# Antibody Fv design against a Micrococcaceae DUF3253 domain-containing protein

Target, the DUF3253 domain-containing protein: MGERIRATIRSLLSHRANTSICPSDVARIVGGPDEGWRKCMGQVRQIAAALAVQGEVVATQNGEPVEADGVKGPIRIRRRHPGE

Starting Fv, with heavy chain (HC) and light chain (LC) each numbered sequentially: VH: QVQLVESGGGVVKPGGSLRVSCVVSGFTFNNSVMHWVRQAPGKGLEWVSSIRQDGSIKNYAESVKGRFTISRDNAKNSLYLQMNSLRAEDTAVYYCARLAVPGDYILVLDPWGQGTLVTVSS VL: QAVVTQPPSVSGAPGQRVIISCTGSGSNLGDDKPVHWYQQLPGTAPKLLIYGNNNRPSGVPDRFSGSKSGTSASLAITGLQAEDEADYYCQSFPSATRAVFGGGTKLTVL

Co-folded model of the target and the binder:
């Protein structure tokens, strides 16, 4: 599961049209079409947080960097910008 | 090789302030999350604080929140912990440690420095 | 307040097997939270012994092994030697940048 989530985040963010994504974008791909994706949301946030620690992505809330697995409410996940 | 060297420890009275430092070499400091962990004499390890690579996110244990400030100077390969309003229970050896990622998503504290002793005594 | 519990002490004779337990909750030792183990020899800094539940770093003898089941983890030491006398800590990350340590276990070699 974790490797699939990580690969999905990387794949989605590799598309030039995706400036940012949300955890549910990832969960719907990994968890399937019905209600199964909601069960993956916590793990998606955990993997996003690990990728942020590695310097690969930034999780944001209202445009500000946050810990993906440490805040309540919606977040966005984006590539880390050069120089950031 | 990789080195983490803490300094700045000493004796200070309760209510006082002290800054400890960690100078690193042998890895790309600006790509690493850094942590402070302390150990009171004869006691266990207690996590204190962490700081993201660019300083954008800082985290603190509840026991030090509002009194301690973590910071870094990436140009000097240096990590700092400013300790204010010191209490007797802050007496400890203070270690810096690097957050390593030996697998793709496995996070671990490795390596650690040898520590610097802070003694808060009246 | 999330607490990670270890026995305060364990002991064994040379050549024996000892097991050090580490017990927590879903918030700090749940299925998605790998456990790491550190060895601290007297007067020295902690050294990484086991990471990610059961992985040995280079240079750590294979007589050290780790496992995790549910919210409990174990460090096993076989073929006990005098130099294994040390303090042992388990540790996890409740979140990616916040850590928690077990209380530590003093291993005495008889």
């Amino acid at each position: 599961m974790g490797e699939r989530i990580r690969a999905t985040i990387r794949s989605l963010l590799s598309h030039r049209a995706n400036t940012s994504i949300c955890p549910s974008d990832v969960a719907r791909i990994v968890g399937g079409p019905d209600e199964g994706w909601r069960k993956c949301m916590g793990q998606v946030r955990q993997i996003a947080a690990a990728l942020a620690v590695q310097g690969e992505v930034v999780a944001t809330q209202n445009g500000e960097p946050v810990e993906a697995d440490g805040v309540k409410g919606p977040i966005r996940i984006r590539r880390r910008h050069p120089g950031e | 090789q990789v080195q983490l060297v803490e300094s700045g420890g000493g004796v200070v009275k309760p209510g006082g302030s002290l800054r400890v430092s960690c100078v690193v070499s042998g890895f790309t400091f600006n790509n690493s999350v850094m942590h402070w962990v302390r150990q009171a004499p004869g006691k266990g390890l207690e996590w204190v604080s962490s700081i993201r690579q660019d300083g954008s996110i800082k985290n603190y244990a509840e026991s030090v929140k509002g009194r301690f400030t973590i910071s870094r100077d990436n140009a000097k390969n240096s990590l700092y912990l400013q300790m204010n309003s010191l209490r007797a229970e802050d007496t400890a050896v203070y270690y810096c440690a690097r957050l390593a990622v030996p697998g793709d998503y496995i996070l671990v504290l490795d390596p650690w420095g040898q520590g610097t002793l802070v003694t808060v005594s009246s | 307040q999330a607490v990670v519990t270890q026995p305060p002490s364990v002991s064994g004779a040379p050549g024996q097997r000892v097991i050090i337990s580490c017990t927590g909750s879903g918030s700090n030792l749940g299925d998605d939270k790998p456990v790491h183990w550190y060895q601290q020899l007297p007067g020295t800094a902690p050294k990484l012994l086991i990471y990610g539940n059961n992985n040995r770093p280079s240079g750590v003898p294979d007589r050290f092994s780790g496992s995790k089941s549910g919210t409990s983890a174990s460090l096993a030491i076989t073929g006990l030697q005098a130099e294994d006398e040390a303090d042992y800590y388990c540790q996890s990350f409740p979140s990616a940048t916040r850590a928690v340590f077990g209380g530590g276990t003093k291993l005495t070699v008889l």

All structures and effects described here come from computation, and none was measured in an experiment.

Step 1. HC Y105W, in CDR-H3, improves predicted binding over the starting design. The tyrosine only grazes target E3 and A50, whereas the tryptophan hydrogen-bonds to E3 and lies against R6, I47, L51, Q54 and E56. Its larger ring system probably covers this partly nonpolar, mostly helical surface better while still offering a hydrogen-bond donor. The pose also shifts: HC D104 reaches target G2, and HC R52 replaces HC V33 and L99 against target V53. The edit is kept, and this design becomes the current lead.

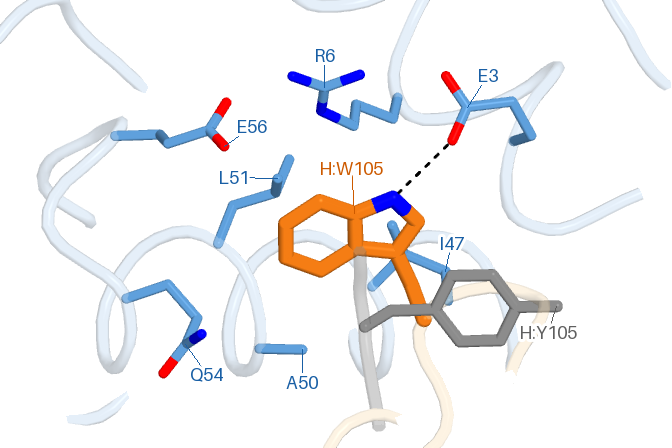
HC Y105W, with the old side chain in gray, the new one in orange and target residues, including E3, R6, I47, L51 and Q54, in blue. The close-ups each come from a single predicted structure, whose polar contacts are dashed; a bond that most other predictions lack is treated as absent in the text.

Step 2. HC L107W, in CDR-H3, ranks far lower than the current lead. The leucine rests against target A50, and with tryptophan the complex cannot be modelled reliably. An alanine on a helix lets a partner come very close, so there may be little room for a large ring, though the uncertain structure cannot confirm this. Leucine stays.

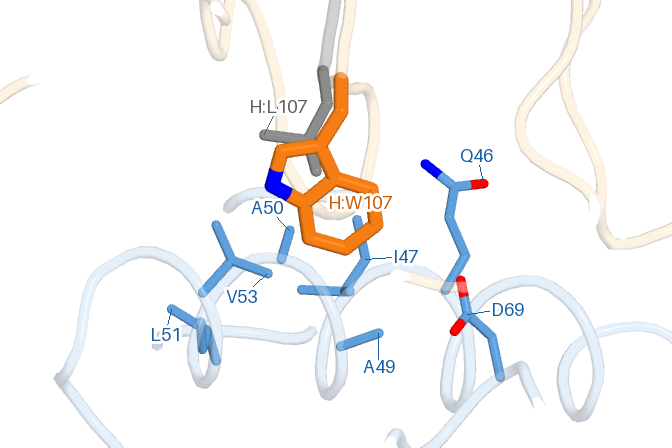
HC L107W laid onto the earlier design's pose, near target A49, A50 and V53.

Step 3. HC L107M reduces predicted binding. Methionine is nonpolar and close to leucine in size, yet exchanging the side chain that meets target A50 again leaves the binding geometry uncertain. Excess bulk therefore seems an incomplete explanation for this position, and the branched shape of leucine may matter too. The edit is dropped.

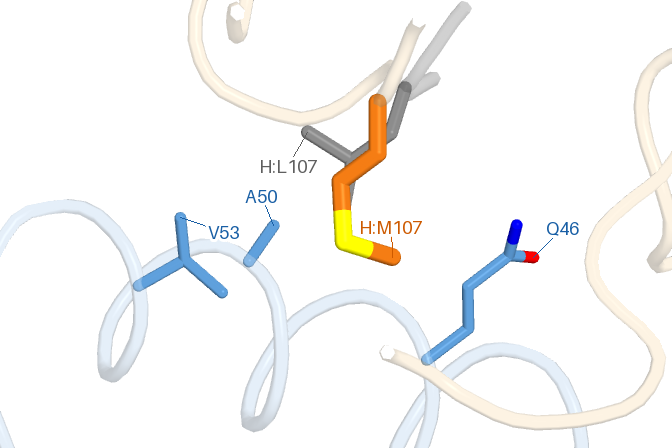
HC L107M with target Q46, A50 and V53.

Step 4. HC D104S, in CDR-H3, is predicted to destabilize the complex. The aspartate touches target G2 and hydrogen-bonds to the backbone of G2 and E3, at the start of a helix where an acidic group is often well placed. Serine gives up these bonds, instead touching target R6 and bonding to Q54 through its own backbone. The pose moves, and neighboring HC W105 loses its E3 hydrogen bond and L51 contact. Any of these changes could contribute, and the edit is not kept.

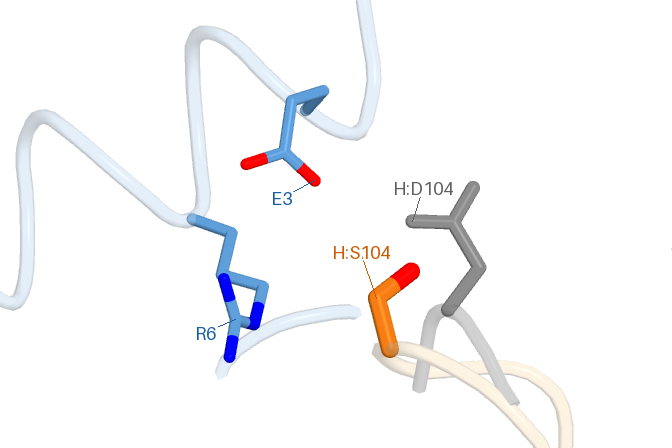
HC D104S with target E3 and R6, the old binder laid onto the new pose.

Step 5. With HC R52L, in CDR-H2, the design ranks lower. In the current lead, the arginine forms a salt bridge with target E67 and leans on V53. Leucine cannot pair with the acid and only brushes target V53 and R80. The pose shifts as well, costing HC D104 its hold on target G2 and E3, and new contacts with target P65 and V66 do not appear to compensate. Arginine is retained.

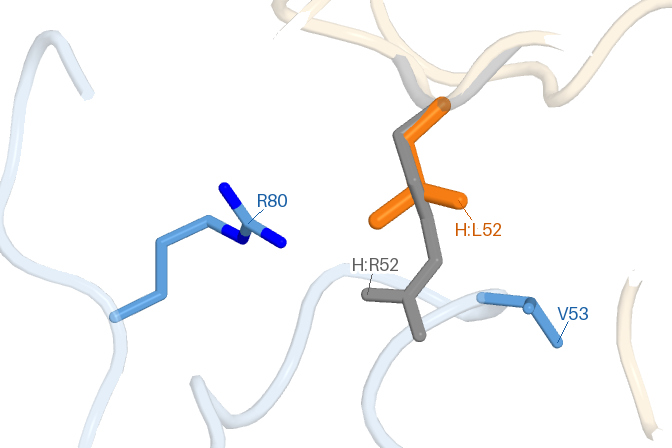
HC R52L with target V53 and R80, the old binder laid onto the new pose.

Step 6. LC D32T, in CDR-L1, leaves predicted binding essentially unchanged. Aspartate and threonine both sit against target G2's fellow glycine G42, suggesting that this contact does not need a negative charge. Elsewhere, LC T97 gains contact with target E67, while LC A96 loses its backbone hydrogen bond to D69. The current lead stands.

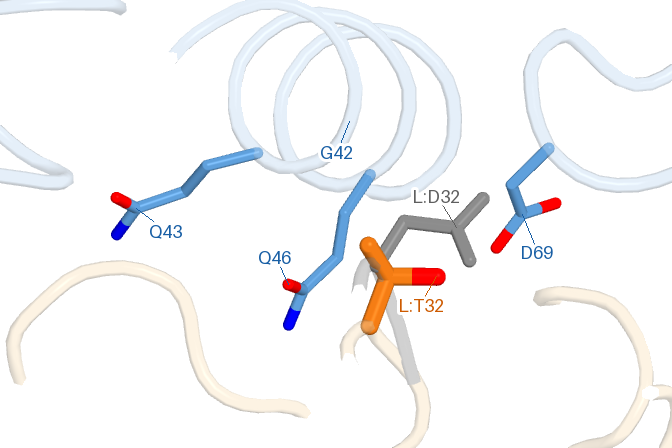
LC D32T with target G42, Q43, Q46 and D69.

Step 7. HC D104R ranks about level with the current lead. Arginine trades the hydrogen bonds to the target G2 and E3 backbone for a salt bridge with E3 and a bond from its own backbone to Q54. It also brings a positive charge close to target R6, and HC W105 loses its E3 bond and R6 contact. The gains and losses may roughly cancel, and the result shows that an acid is not required here in the model. Aspartate stays.

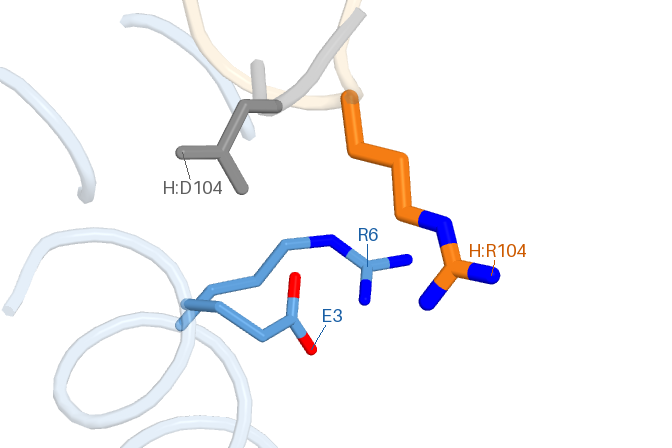
HC D104R with target E3 and R6, the old binder laid onto the new pose.

Step 8. For HC D104N, predicted binding is reduced. Asparagine keeps the aspartate's contact with target G2 and its hydrogen bonds to the G2 and E3 backbone, so the local contacts do not explain the drop. A neutral amide might make those bonds more weakly, but arginine loses them without an overall penalty. HC R52 also leaves target V53 and nears R80, as it does in steps 6 and 7 without lowering the rank. The edit is discarded.

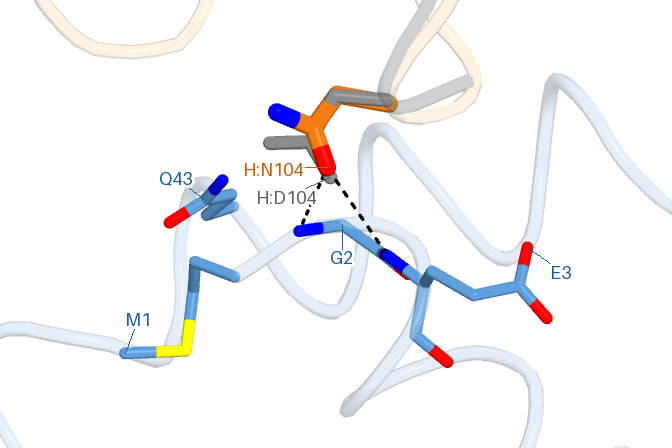
HC D104N with target M1, G2, E3 and Q43.

Step 9. HC V101E, in CDR-H3, is predicted to destabilize the complex greatly. Valine lies against target Q54, while the glutamate variant has no dependable modelled arrangement. A plausible reason is that this site favors a nonpolar side chain, since a carboxylate pressed against the helix would shed water without an obvious positive partner. The edit is not carried forward.

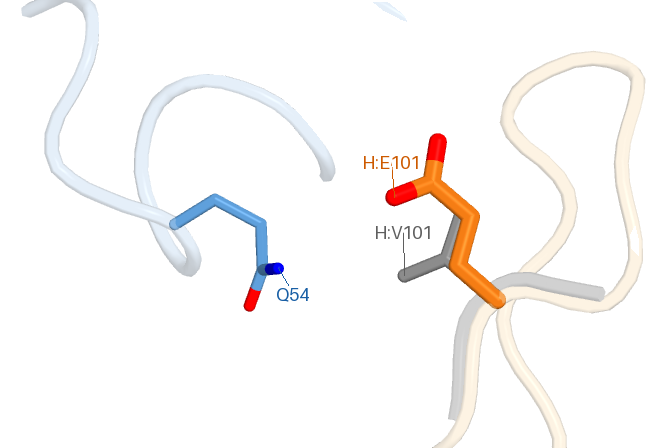
HC V101E laid onto the earlier design's pose, beside target Q54.

Step 10. HC I106V, in CDR-H3, ranks far lower. The isoleucine makes only marginal contact with target Q46, yet removing one methyl group leaves the placement of the Fv in doubt. So slight a contact does not account for the result. Isoleucine may instead support the loop that presents HC W105 and L107, and it remains in place.

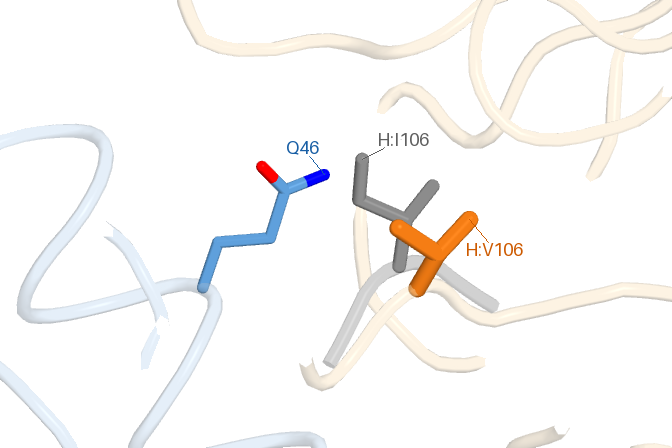
HC I106V beside target Q46.

Step 11. With HC L107I, predicted binding is sharply reduced. Isoleucine has the same volume as the leucine facing target A50 but branches nearer the backbone, and no trustworthy complex emerges. Taken with tryptophan and methionine, this suggests that the position depends on leucine's particular shape, either to fit the target helix or to hold the loop. Leucine is kept.

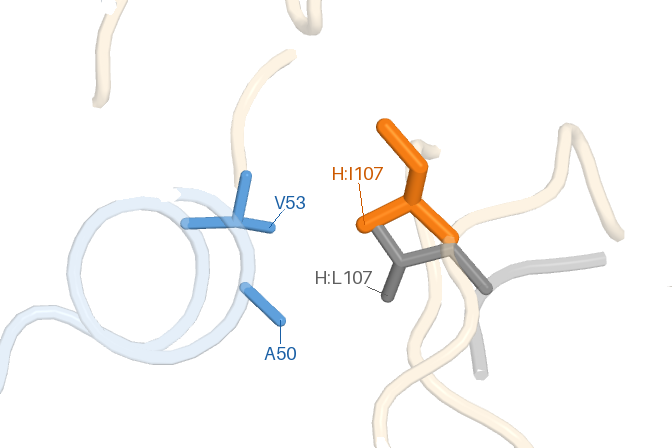
HC L107I with target A50 and V53.

Step 12. LC A96F, in CDR-L3, ranks lower than the current lead. The alanine touches target V53 and hydrogen-bonds to D69 through its own backbone. Phenylalanine preserves that bond and lies against target Q46, A49 and D69, but loses V53, as does HC R52. The added surface brings no predicted benefit, perhaps because a wholly nonpolar ring sits among polar groups while V53 is less well covered. The edit is dropped.

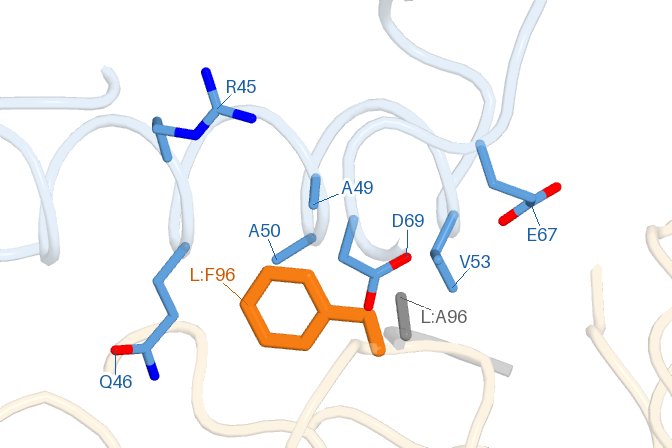
LC A96F with target residues including Q46, A49, V53 and D69.

Step 13. LC P94E, in CDR-L3, is predicted to destabilize the complex severely. Proline makes only a glancing contact with target D69, and the glutamate variant cannot be positioned with confidence. The edit both removes a constraint on the loop backbone and adds negative charge near an acidic target loop. Either could be responsible, and proline stays.

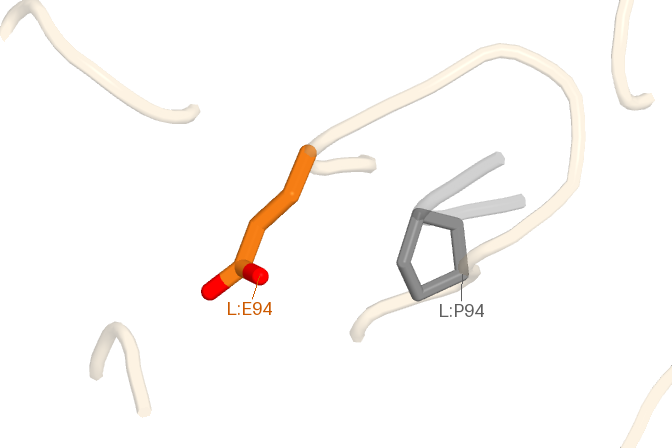
LC P94E, with no target residue close enough to be drawn.

Step 14. LC A96Y improves predicted binding. Tyrosine retains the alanine's contact with target V53 and its backbone hydrogen bond to D69, and adds contacts with A49, E67 and D69, spanning the helix and the acidic loop. Around it, HC V33 and L99 return to target V53 as HC R52 leaves, and HC D104 loses G2. Tyrosine differs from phenylalanine only by a hydroxyl, which may suit this polar edge and favor a different ring placement, although no hydrogen bond from that group is seen. This design, which also carries HC Y105W, becomes the current lead.

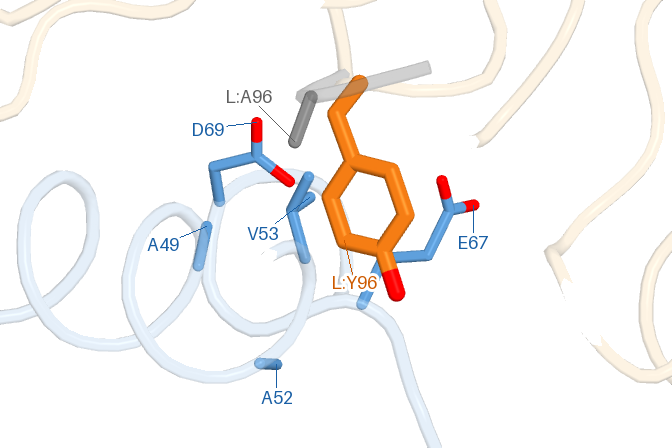
LC A96Y with target A49, A52, V53, E67 and D69.

Step 15. HC V101I is predicted to stabilize the complex further. Valine touches target Q54, and isoleucine keeps that contact while reaching A50, one helical turn away. The extra methyl group probably fills space along the helix, consistent with the nonpolar preference inferred from glutamate. HC D104 regains its bond to the target G2 backbone and LC P34 meets Q46, while a few contacts lapse, including HC V33 with target V53. The edit joins the current lead.

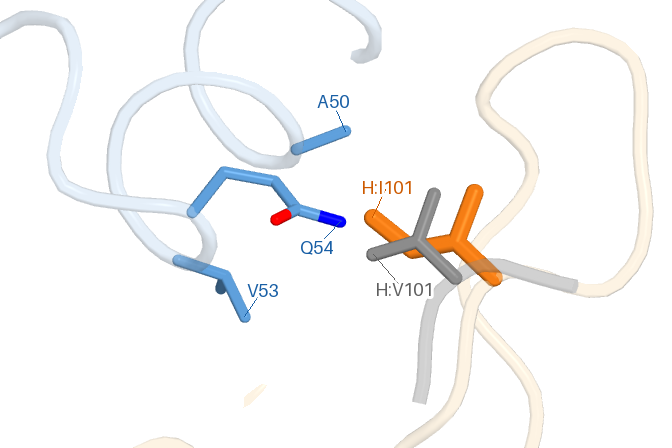
HC V101I with target A50, V53 and Q54.

Step 16. HC D104Q makes no appreciable difference to predicted binding. The aspartate hydrogen-bonds to the target G2 backbone, whereas glutamine only skims I47. That bond thus appears dispensable in this background, and neither charge nor hydrogen bonding alone explains all the variants at this position. The current lead keeps aspartate.

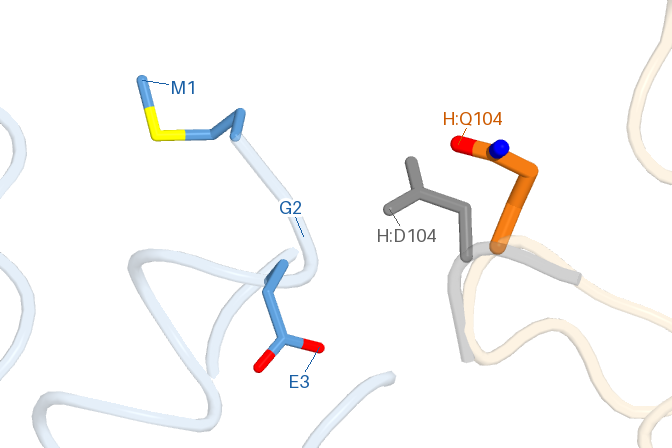
HC D104Q with target M1, G2 and E3.

The best design overall is the one from step 15, carrying HC Y105W, HC V101I and LC A96Y. It ranks far higher than the starting design, although its predicted interface is only moderately confident.

Final sequence: VH: QVQLVESGGGVVKPGGSLRVSCVVSGFTFNNSVMHWVRQAPGKGLEWVSSIRQDGSIKNYAESVKGRFTISRDNAKNSLYLQMNSLRAEDTAVYYCARLAIPGDWILVLDPWGQGTLVTVSS VL: QAVVTQPPSVSGAPGQRVIISCTGSGSNLGDDKPVHWYQQLPGTAPKLLIYGNNNRPSGVPDRFSGSKSGTSASLAITGLQAEDEADYYCQSFPSYTRAVFGGGTKLTVL

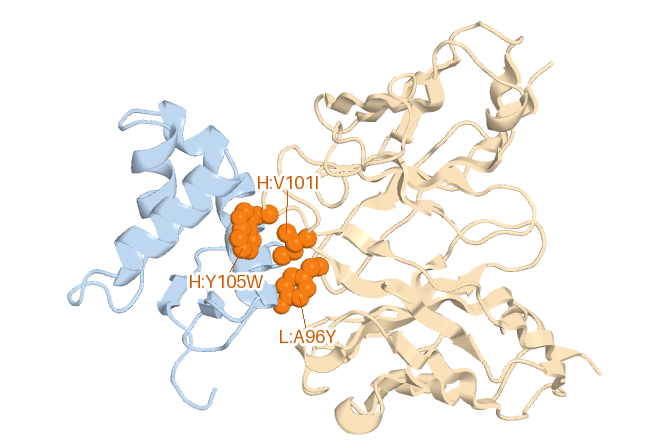
The whole final complex, with the target in pale blue, the binder in pale orange and the side chains that differ from the start as orange spheres.

The predictions favor a binder that covers the target helix from Q46 to Q54 with closely fitting nonpolar side chains from CDR-H3. Tryptophan at HC 105 spans target R6, I47, A50, L51 and Q54 and hydrogen-bonds to E3. Isoleucine at HC 101 meets A50 and Q54, and leucine at HC 107 covers A49, A50 and V53. Target V53 also receives HC L99 and, at its backbone, a hydrogen bond from HC Q53.

At the target's acidic loop, the predictions favor polar partners. Tyrosine at LC 96 links A49 and V53 to E67 and bonds to D69 through its own backbone. LC S95 and T97 hydrogen-bond to E67 and LC K33 to the D69 backbone, though these three were never varied. Arginine is preferred to leucine at HC 52, even though in the final model it sits near the like-charged target R80 and lacks the earlier salt bridge.

The predictions argue against glutamate at HC 101 or LC 94, phenylalanine at LC 96, and replacing HC I106 or L107, even with similar residues. LC 32 tolerates threonine. HC 104 accepts arginine or glutamine with no predicted gain, while serine and asparagine there are best avoided.